User: How does a small helical binder grip a surface where lysines and glutamates lie among aromatic and aliphatic side chains? That is the problem on SsrA-binding protein from an Alphaproteobacteria bacterium, and I have a 79-residue minibinder to start from.

Target: MSNIKKEPLEQIIIAKNKKAYFDYEILEEFEAGIMLAGSEVKSLRVNGCTIVDSHADLRSGAGTEELFLTNLQIPEYKGAKNFTHKPRRERKLLLHKREIRKLIGKIKLKGLTIIPLLIYFNHKGLVKITLGLGRGKNKADKREVIKEREWKRDKAREMKK

Starting binder: QDDYSDNEGESDEEFFRRVMRHRFRRFKKRKKKGKADAERVLRTMKVQKRVFLKMAKPKEKKKIKKTYKKYKKLVKKLQ

Predicted complex (target, then binder):
Amino acid sequence: MSNIKKEPLEQIIIAKNKKAYFDYEILEEFEAGIMLAGSEVKSLRVNGCTIVDSHADLRSGAGTEELFLTNLQIPEYKGAKNFTHKPRRERKLLLHKREIRKLIGKIKLKGLTIIPLLIYFNHKGLVKITLGLGRGKNKADKREVIKEREWKRDKAREMKK
Amino acid sequence: QDDYSDNEGESDEEFFRRVMRHRFRRFKKRKKKGKADAERVLRTMKVQKRVFLKMAKPKEKKKIKKTYKKYKKLVKKLQ
Repeated sequence: MSNIKKEPLEQIIIAKNKKAYFDYEILEEFEAGIMLAGSEVKSLRVNGCTIVDSHADLRSGAGTEELFLTNLQIPEYKGAKNFTHKPRRERKLLLHKREIRKLIGKIKLKGLTIIPLLIYFNHKGLVKITLGLGRGKNKADKREVIKEREWKRDKAREMKK
Repeated sequence: QDDYSDNEGESDEEFFRRVMRHRFRRFKKRKKKGKADAERVLRTMKVQKRVFLKMAKPKEKKKIKKTYKKYKKLVKKLQ
């Protein structure tokens, strides 16, 4: 039996969130799909997109939790007379429910944020996004200061009778 | 603290070097360097290396791995 694995075709990078590597301590990474209109896929090929200001957040709707990418800017595709997408519309991220549940736990228990890092065409021509789980550079410092203030406040109350 | 700048013409390897230097400088500046702090920095550097290896050109991957190993050793030395 021959186990020959062909290397996949190279991914085509659409956009990178370089600033994120300075703003966040990225502790985990994962991949998601993204629900796009046909005009958006065409625009990504021709124009690219702006990912640096985007955020992912959890939404409740219709009895289930879903993950959305907000403020991703995909330019209008001028060849689409009958359909034009809104450049900064919210877009559903495609993950299994099991994966979404794990993310909820990590966000709640560890105070982590989901950060878009990279958007690309994979080896099959599908648009994928790499997301990070991390902490902001100021969040860890702020948390320590807040914990100290709360601890000192609680201690002072105990001393005051 | 080094603010982010978008350097035109910078390769992924050159940018990775800046990211690793930034992570190390922030770790070095902390007044207390406990085991948990070093582990978190090493984890962050490892994750960032994996993402960069995903997007970097094949000819740059060896340099990215070498840079990661350099900073991994530097962090462990200060641990």

Advisor: The binder's N-terminal loop and helix 1 face the target's helical patch of K18, K19, Y21 and F22. Helix 2 lies along the target's strand from E25 to E29 and reaches I13 and L118. The structures, and the effect of every edit, are inferred from computational prediction and not measured. Each step edits the template, meaning the best design so far, and is compared with it.

User: What happens with D12M in helix 1, R50H in helix 2 and P58A in helix 3?

Advisor: The variant ranks lower, so the template stays. Binder D12 forms a salt bridge with the target's K16, which methionine trades for packing against I13 and K16. Neither H50 nor A58 holds a steady contact. The lost charge pair may be the cost, but no edit is tested alone.

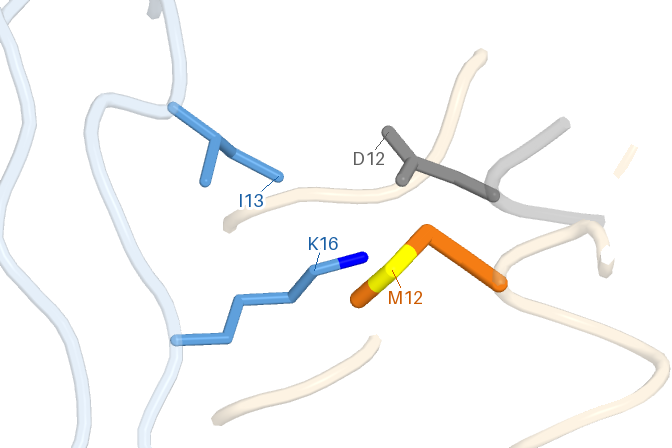
D12M beside target I13 and K16, with the old side chain gray, the new one orange and the target's residues blue. In every panel, a dashed line is a polar contact in that particular model; a bond that most other predictions lack is treated as absent in the text.

User: And Y4M in the N-terminal loop, with T44V in helix 2?

Advisor: The ranking hardly moves, and neither edit is kept. Binder Y4 lies against the target's K18, K19 and F22, while methionine reaches only F22. V44 keeps threonine's contact with target E25 but loses I26. This thinner packing appears to be tolerated.

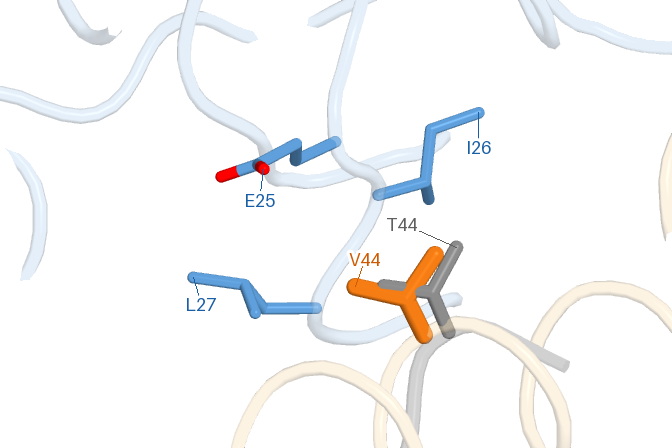
T44V with target E25, I26 and L27.

User: What about F15Y in helix 1, plus R40E and K54E in helix 2?

Advisor: That ranks far lower, and the binder can no longer be placed with confidence. In the template, F15 rests on the target's K18 and F22, while R40 and K54 pair with its E25 and E29. Reversing both charges plausibly turns attraction into repulsion, although the added hydroxyl at position 15 could contribute.

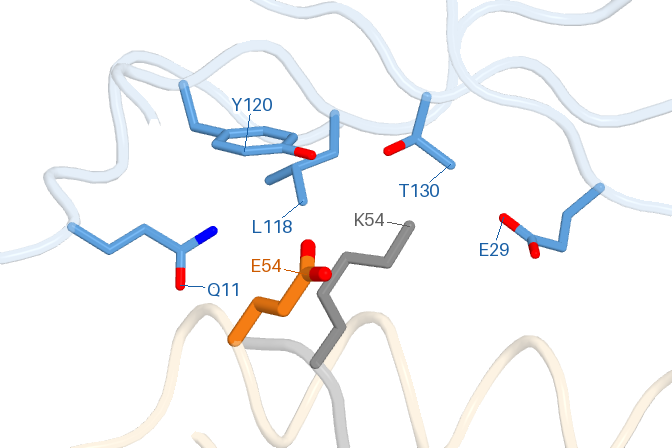
K54E with target Q11, E29, L118, Y120 and T130.

User: How do V47Y and R50K fare, both in helix 2?

Advisor: They rank far lower, with no reliable binding pose predicted. Binder V47 sits against the target's strand from I26 to E29, whereas R50 only grazes E29. Arginine to lysine conserves the charge, so the likelier problem is a tyrosine ring crowding a space that fits valine.

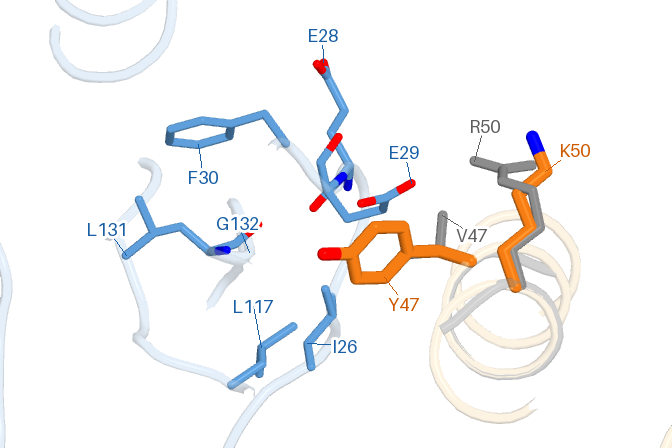
V47Y and R50K laid onto the earlier pose, near target I26, E28, E29 and L117.

User: Suppose the loop takes Y4F and helix 2 takes T44S.

Advisor: This design ranks higher and becomes the template. F4 covers the same target residues as tyrosine, K18, K19 and F22. S44 replaces threonine's packing with a hydrogen bond to the backbone of target I26, while binder V47 loses touch with that residue. A small hydroxyl suits an exposed strand edge and may explain the gain, but the two edits share the credit.

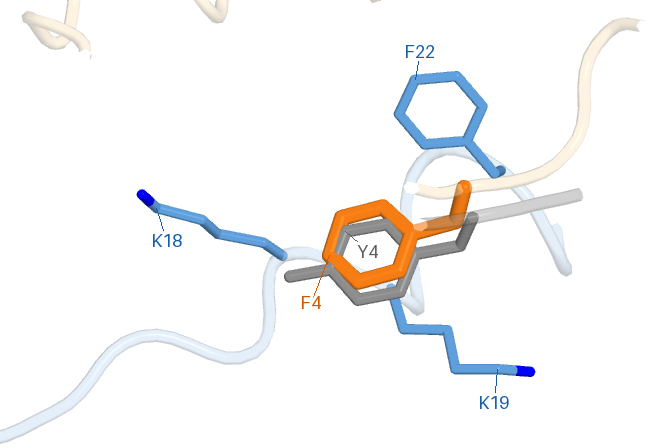
Y4F against target K18, K19 and F22.

User: What does V47N do by itself, in the middle of helix 2?

Advisor: It ranks far lower. Asparagine hydrogen-bonds to the backbone of target L27 and still contacts L27 and E28, but loses valine's packing on E29. Contacts gained elsewhere do not rescue it. I infer that this position favors a compact nonpolar group, perhaps because one hydrogen bond cannot repay stripping water from an amide.

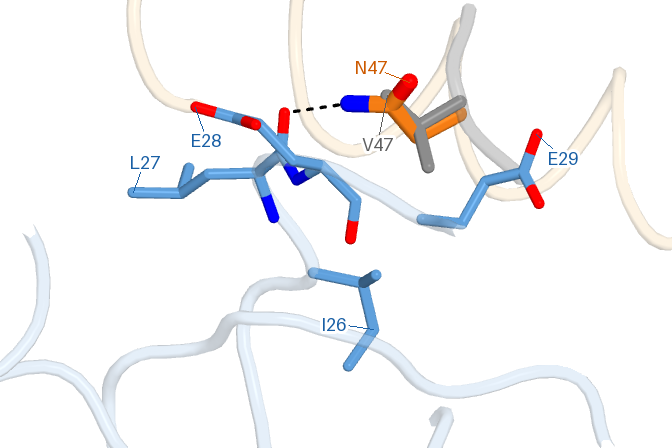
V47N along target I26, L27, E28 and E29.

User: And K54F, farther along that helix?

Advisor: The ranking rises, and F54 joins the template. Lysine pairs with target E29, hydrogen-bonds to T130 and touches Y120. Phenylalanine gives up those polar bonds, packs against Q11, L118 and Y120, and adds a backbone hydrogen bond to Q11. Binder R43 also gains bonds to the target's L27 backbone and E28. Covering the leucine and tyrosine with a ring seems worth more than the salt bridge.

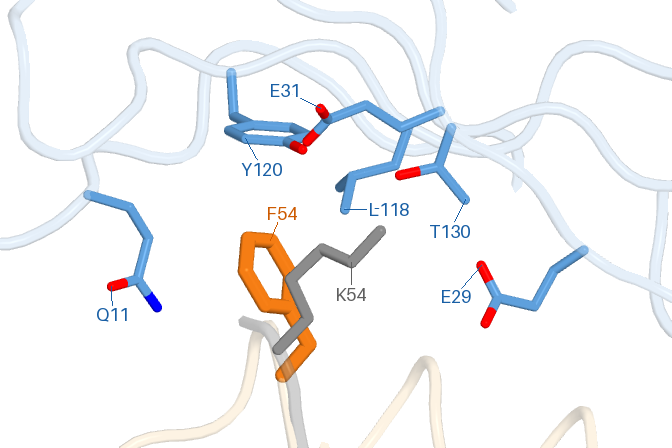
K54F with target Q11, E29, L118, Y120 and T130.

User: What comes of R18P in helix 1 with V47I in helix 2?

Advisor: The pair ranks far lower. The binder shifts, I47 meets the target's E29 and E31 in place of L27 to E29, and binder F4 leaves its patch. R18 has little contact to lose, but proline can disrupt a helix, and isoleucine's extra carbon may crowd the strand. Either could be responsible.

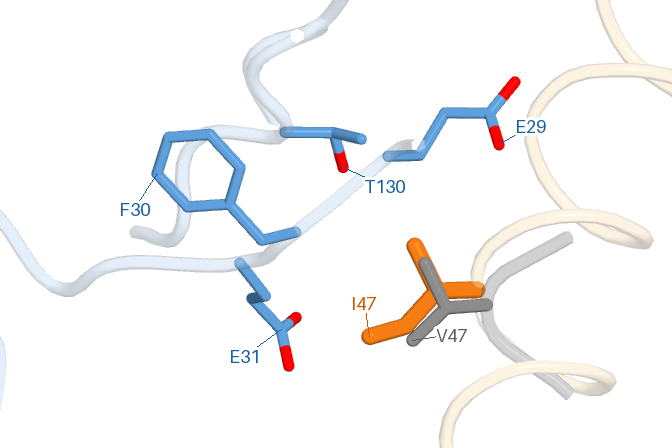
V47I near target E29, F30, E31 and T130, with the old binder laid onto the new pose.

User: How about F15M in helix 1 and Q48R in helix 2?

Advisor: They rank lower. Binder F15 now touches the target's K18, Y21 and F22, and methionine loses Y21. R48 contacts Y21 as glutamine does, while binder H22 loses its hydrogen bond to the target's F22 backbone. A flat ring may fit this aromatic patch better than a flexible chain, though the arginine could also matter.

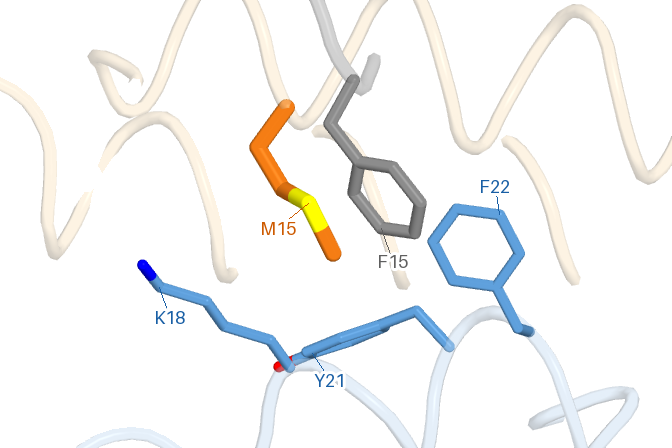
F15M beside target K18, Y21 and F22.

User: What about V51I alone, in helix 2?

Advisor: It ranks about level, so valine stays. Both side chains pack against target E29, and the added carbon finds no new partner.

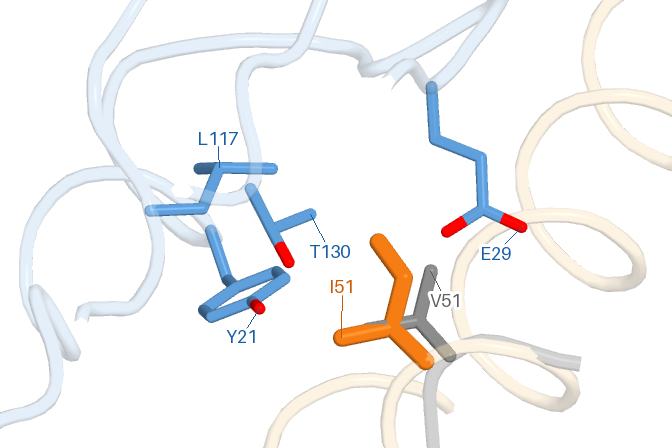
V51I with target Y21, E29, L117 and T130.

User: And V51I combined with F4Y in the loop and R26K in helix 1?

Advisor: There is no real change in rank, and the template stands. Y4 covers the target's K18, K19 and F22 as phenylalanine does, K26 only brushes K137 as arginine does, and I51 stays on E29. The hydroxyl at position 4 seems to matter little, which points tentatively to S44 for the earlier gain.

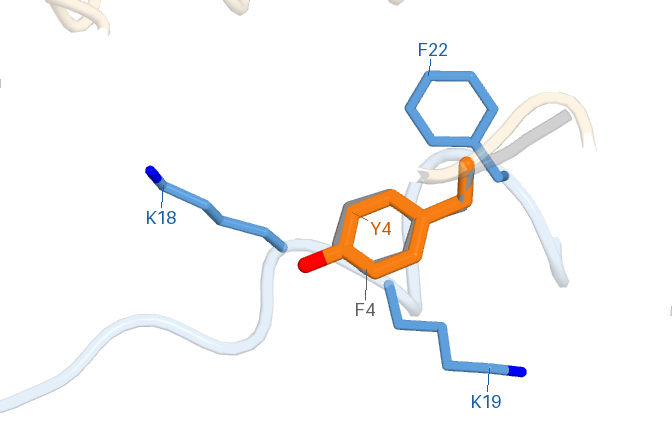
F4Y against target K18, K19 and F22.

User: What if R50D reverses a charge on helix 2?

Advisor: The variant ties with the template, more or less, and is not kept. Binder R50 by now forms a salt bridge with target E29, whereas aspartate makes no steady contact. The bridge from binder R43 to target E28 also disappears. Both look dispensable, perhaps because water competes well for such charges.

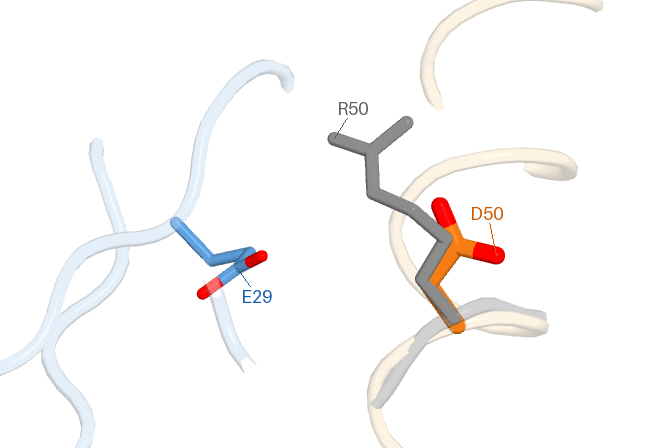
R50D near target E29.

User: And R43I, on the same helix?

Advisor: It ranks about the same, so arginine remains. The bonds to the target's L27 backbone and E28 give way to packing on its W151 and K155. The new nonpolar contact may offset the lost polar ones.

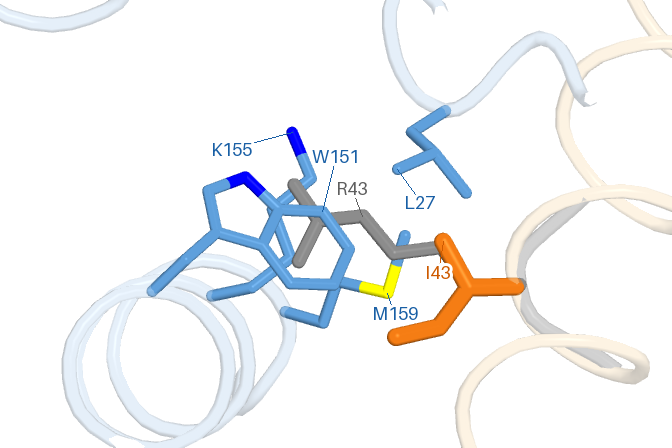
R43I with target L27, W151 and K155, the old binder laid onto the new pose.

User: What follows from F15Q and R18I in helix 1, with V41A in helix 2?

Advisor: The design ranks far lower. Q15 hydrogen-bonds to target K18 but abandons Y21 and F22. I18 now packs on F22, and position 41 remains at the fringe of target E25. The binder shifts and its F4 loses its grip. Losing the ring at 15 is a plausible cause, though not an isolated one.

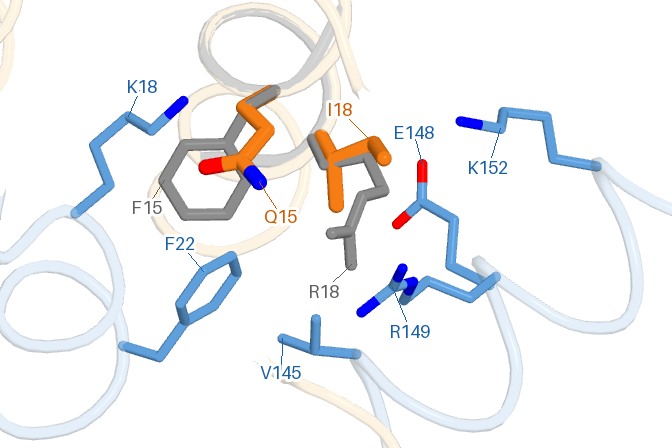
F15Q and R18I near target K18 and F22, with the old binder laid onto the new pose.

User: How do R23N in helix 1 and Q48A in helix 2 compare?

Advisor: They leave the rank essentially unchanged and are dropped. Binder position 23 switches from packing on target E25 to hydrogen-bonding with K137, and even alanine at 48 reaches Y21. The pose moves, losing some contacts with the target's helical patch while adding salt bridges to its K18 and E25. These changes may roughly cancel.

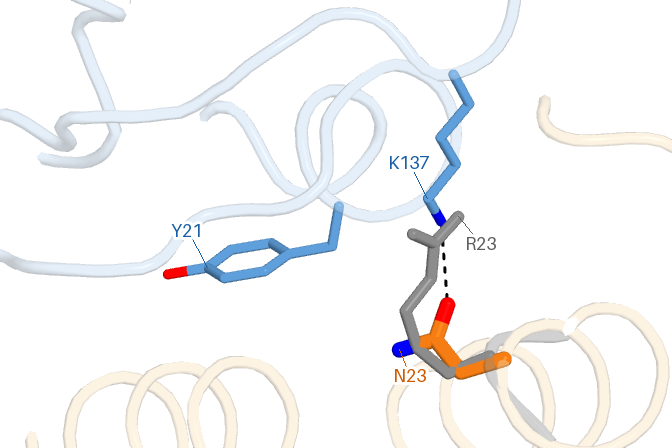
R23N with target Y21 and K137, the old binder laid onto the new pose.

User: What does R40Q do, early in helix 2?

Advisor: It ranks on a par with the template and is not adopted. Arginine pairs with target E25 but sits close to the positive R135. Glutamine hydrogen-bonds to both and keeps the packing on E25 and L27, so it seems to give up an attraction and a repulsion together.

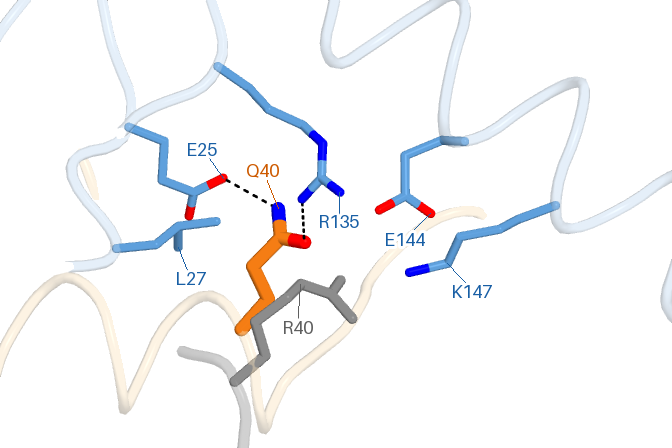
R40Q with target E25, L27 and R135.

User: And H22M in helix 1, with F52Y in helix 2?

Advisor: The rank holds steady, and the template stays. Binder M22 packs on target F22 without histidine's hydrogen bond to the backbone, and Y52 keeps a ring against Y21. Binder S44 loses its bond to target I26, while R23 gains one to the Y24 backbone, so neither lost bond appears indispensable.

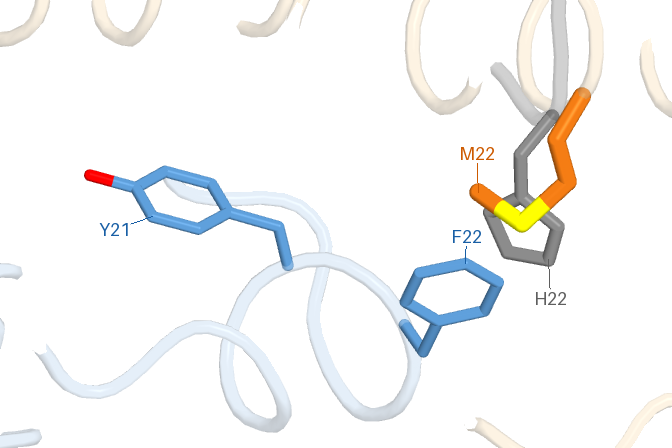
H22M beside target Y21 and F22.

User: What about R30L in the loop between the helices, with Q48N and V51I in helix 2?

Advisor: Together they rank higher and form the new template. Position 30 has no steady target contact before or after, N48 stays on target Y21, and I51 stays on E29. Binder F15 even loses Y21, so the contacts do not explain the gain. V51I is neutral alone, which suggests a role for the other edits or the combination.

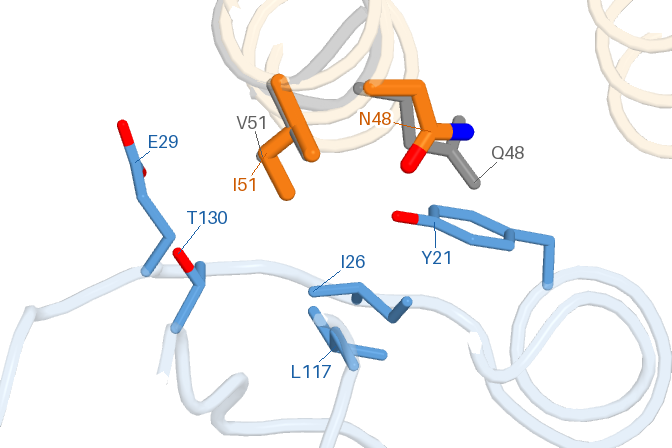
V51I and Q48N with target Y21, I26, E29, L117 and T130.

User: Which design is best overall?

Advisor: The one carrying Y4F, R30L, T44S, Q48N, V51I and K54F. It ranks far higher than the start, and its interface is predicted with confidence.

Final binder: QDDFSDNEGESDEEFFRRVMRHRFRRFKKLKKKGKADAERVLRSMKVNKRIFLFMAKPKEKKKIKKTYKKYKKLVKKLQ

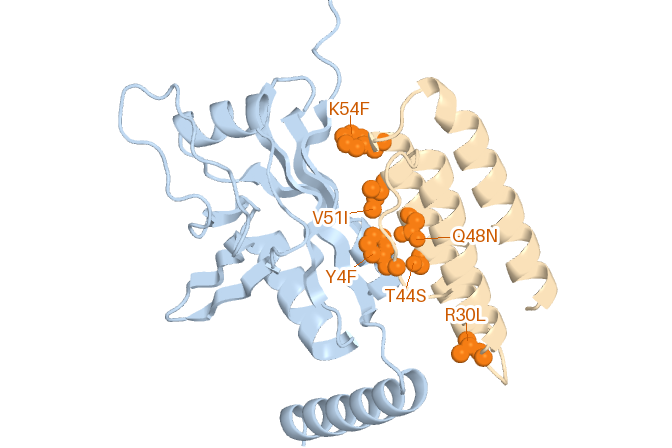
The whole final complex, with the target pale blue, the binder pale orange and the side chains that differ from the start as orange spheres.

User: So what does this target want from a binder?

Advisor: The predictions favor nonpolar cover on its exposed patches. The clearest gain is phenylalanine at binder position 54, against the target's L118 and Y120, with binder M55 alongside. Binder F4 and F15 cover the target's patch around K18 and F22, and F52 meets Y21. Position 4 tolerates alternatives, while every variant replacing F15 ranks lower, though always with other edits.

Along the target's strand, the predictions favor small side chains on the binder: valine at 47 and probably serine at 44, within hydrogen-bonding reach of the backbone. Binder positions 40, 43 and 50 can each give up a salt bridge, while D12 may be worth keeping opposite target K16.

They disfavor asparagine at binder position 47. Less certainly, because those edits come in groups, they also argue against larger side chains there, proline within helix 1, and glutamates at both 40 and 54 facing the target's acidic strand.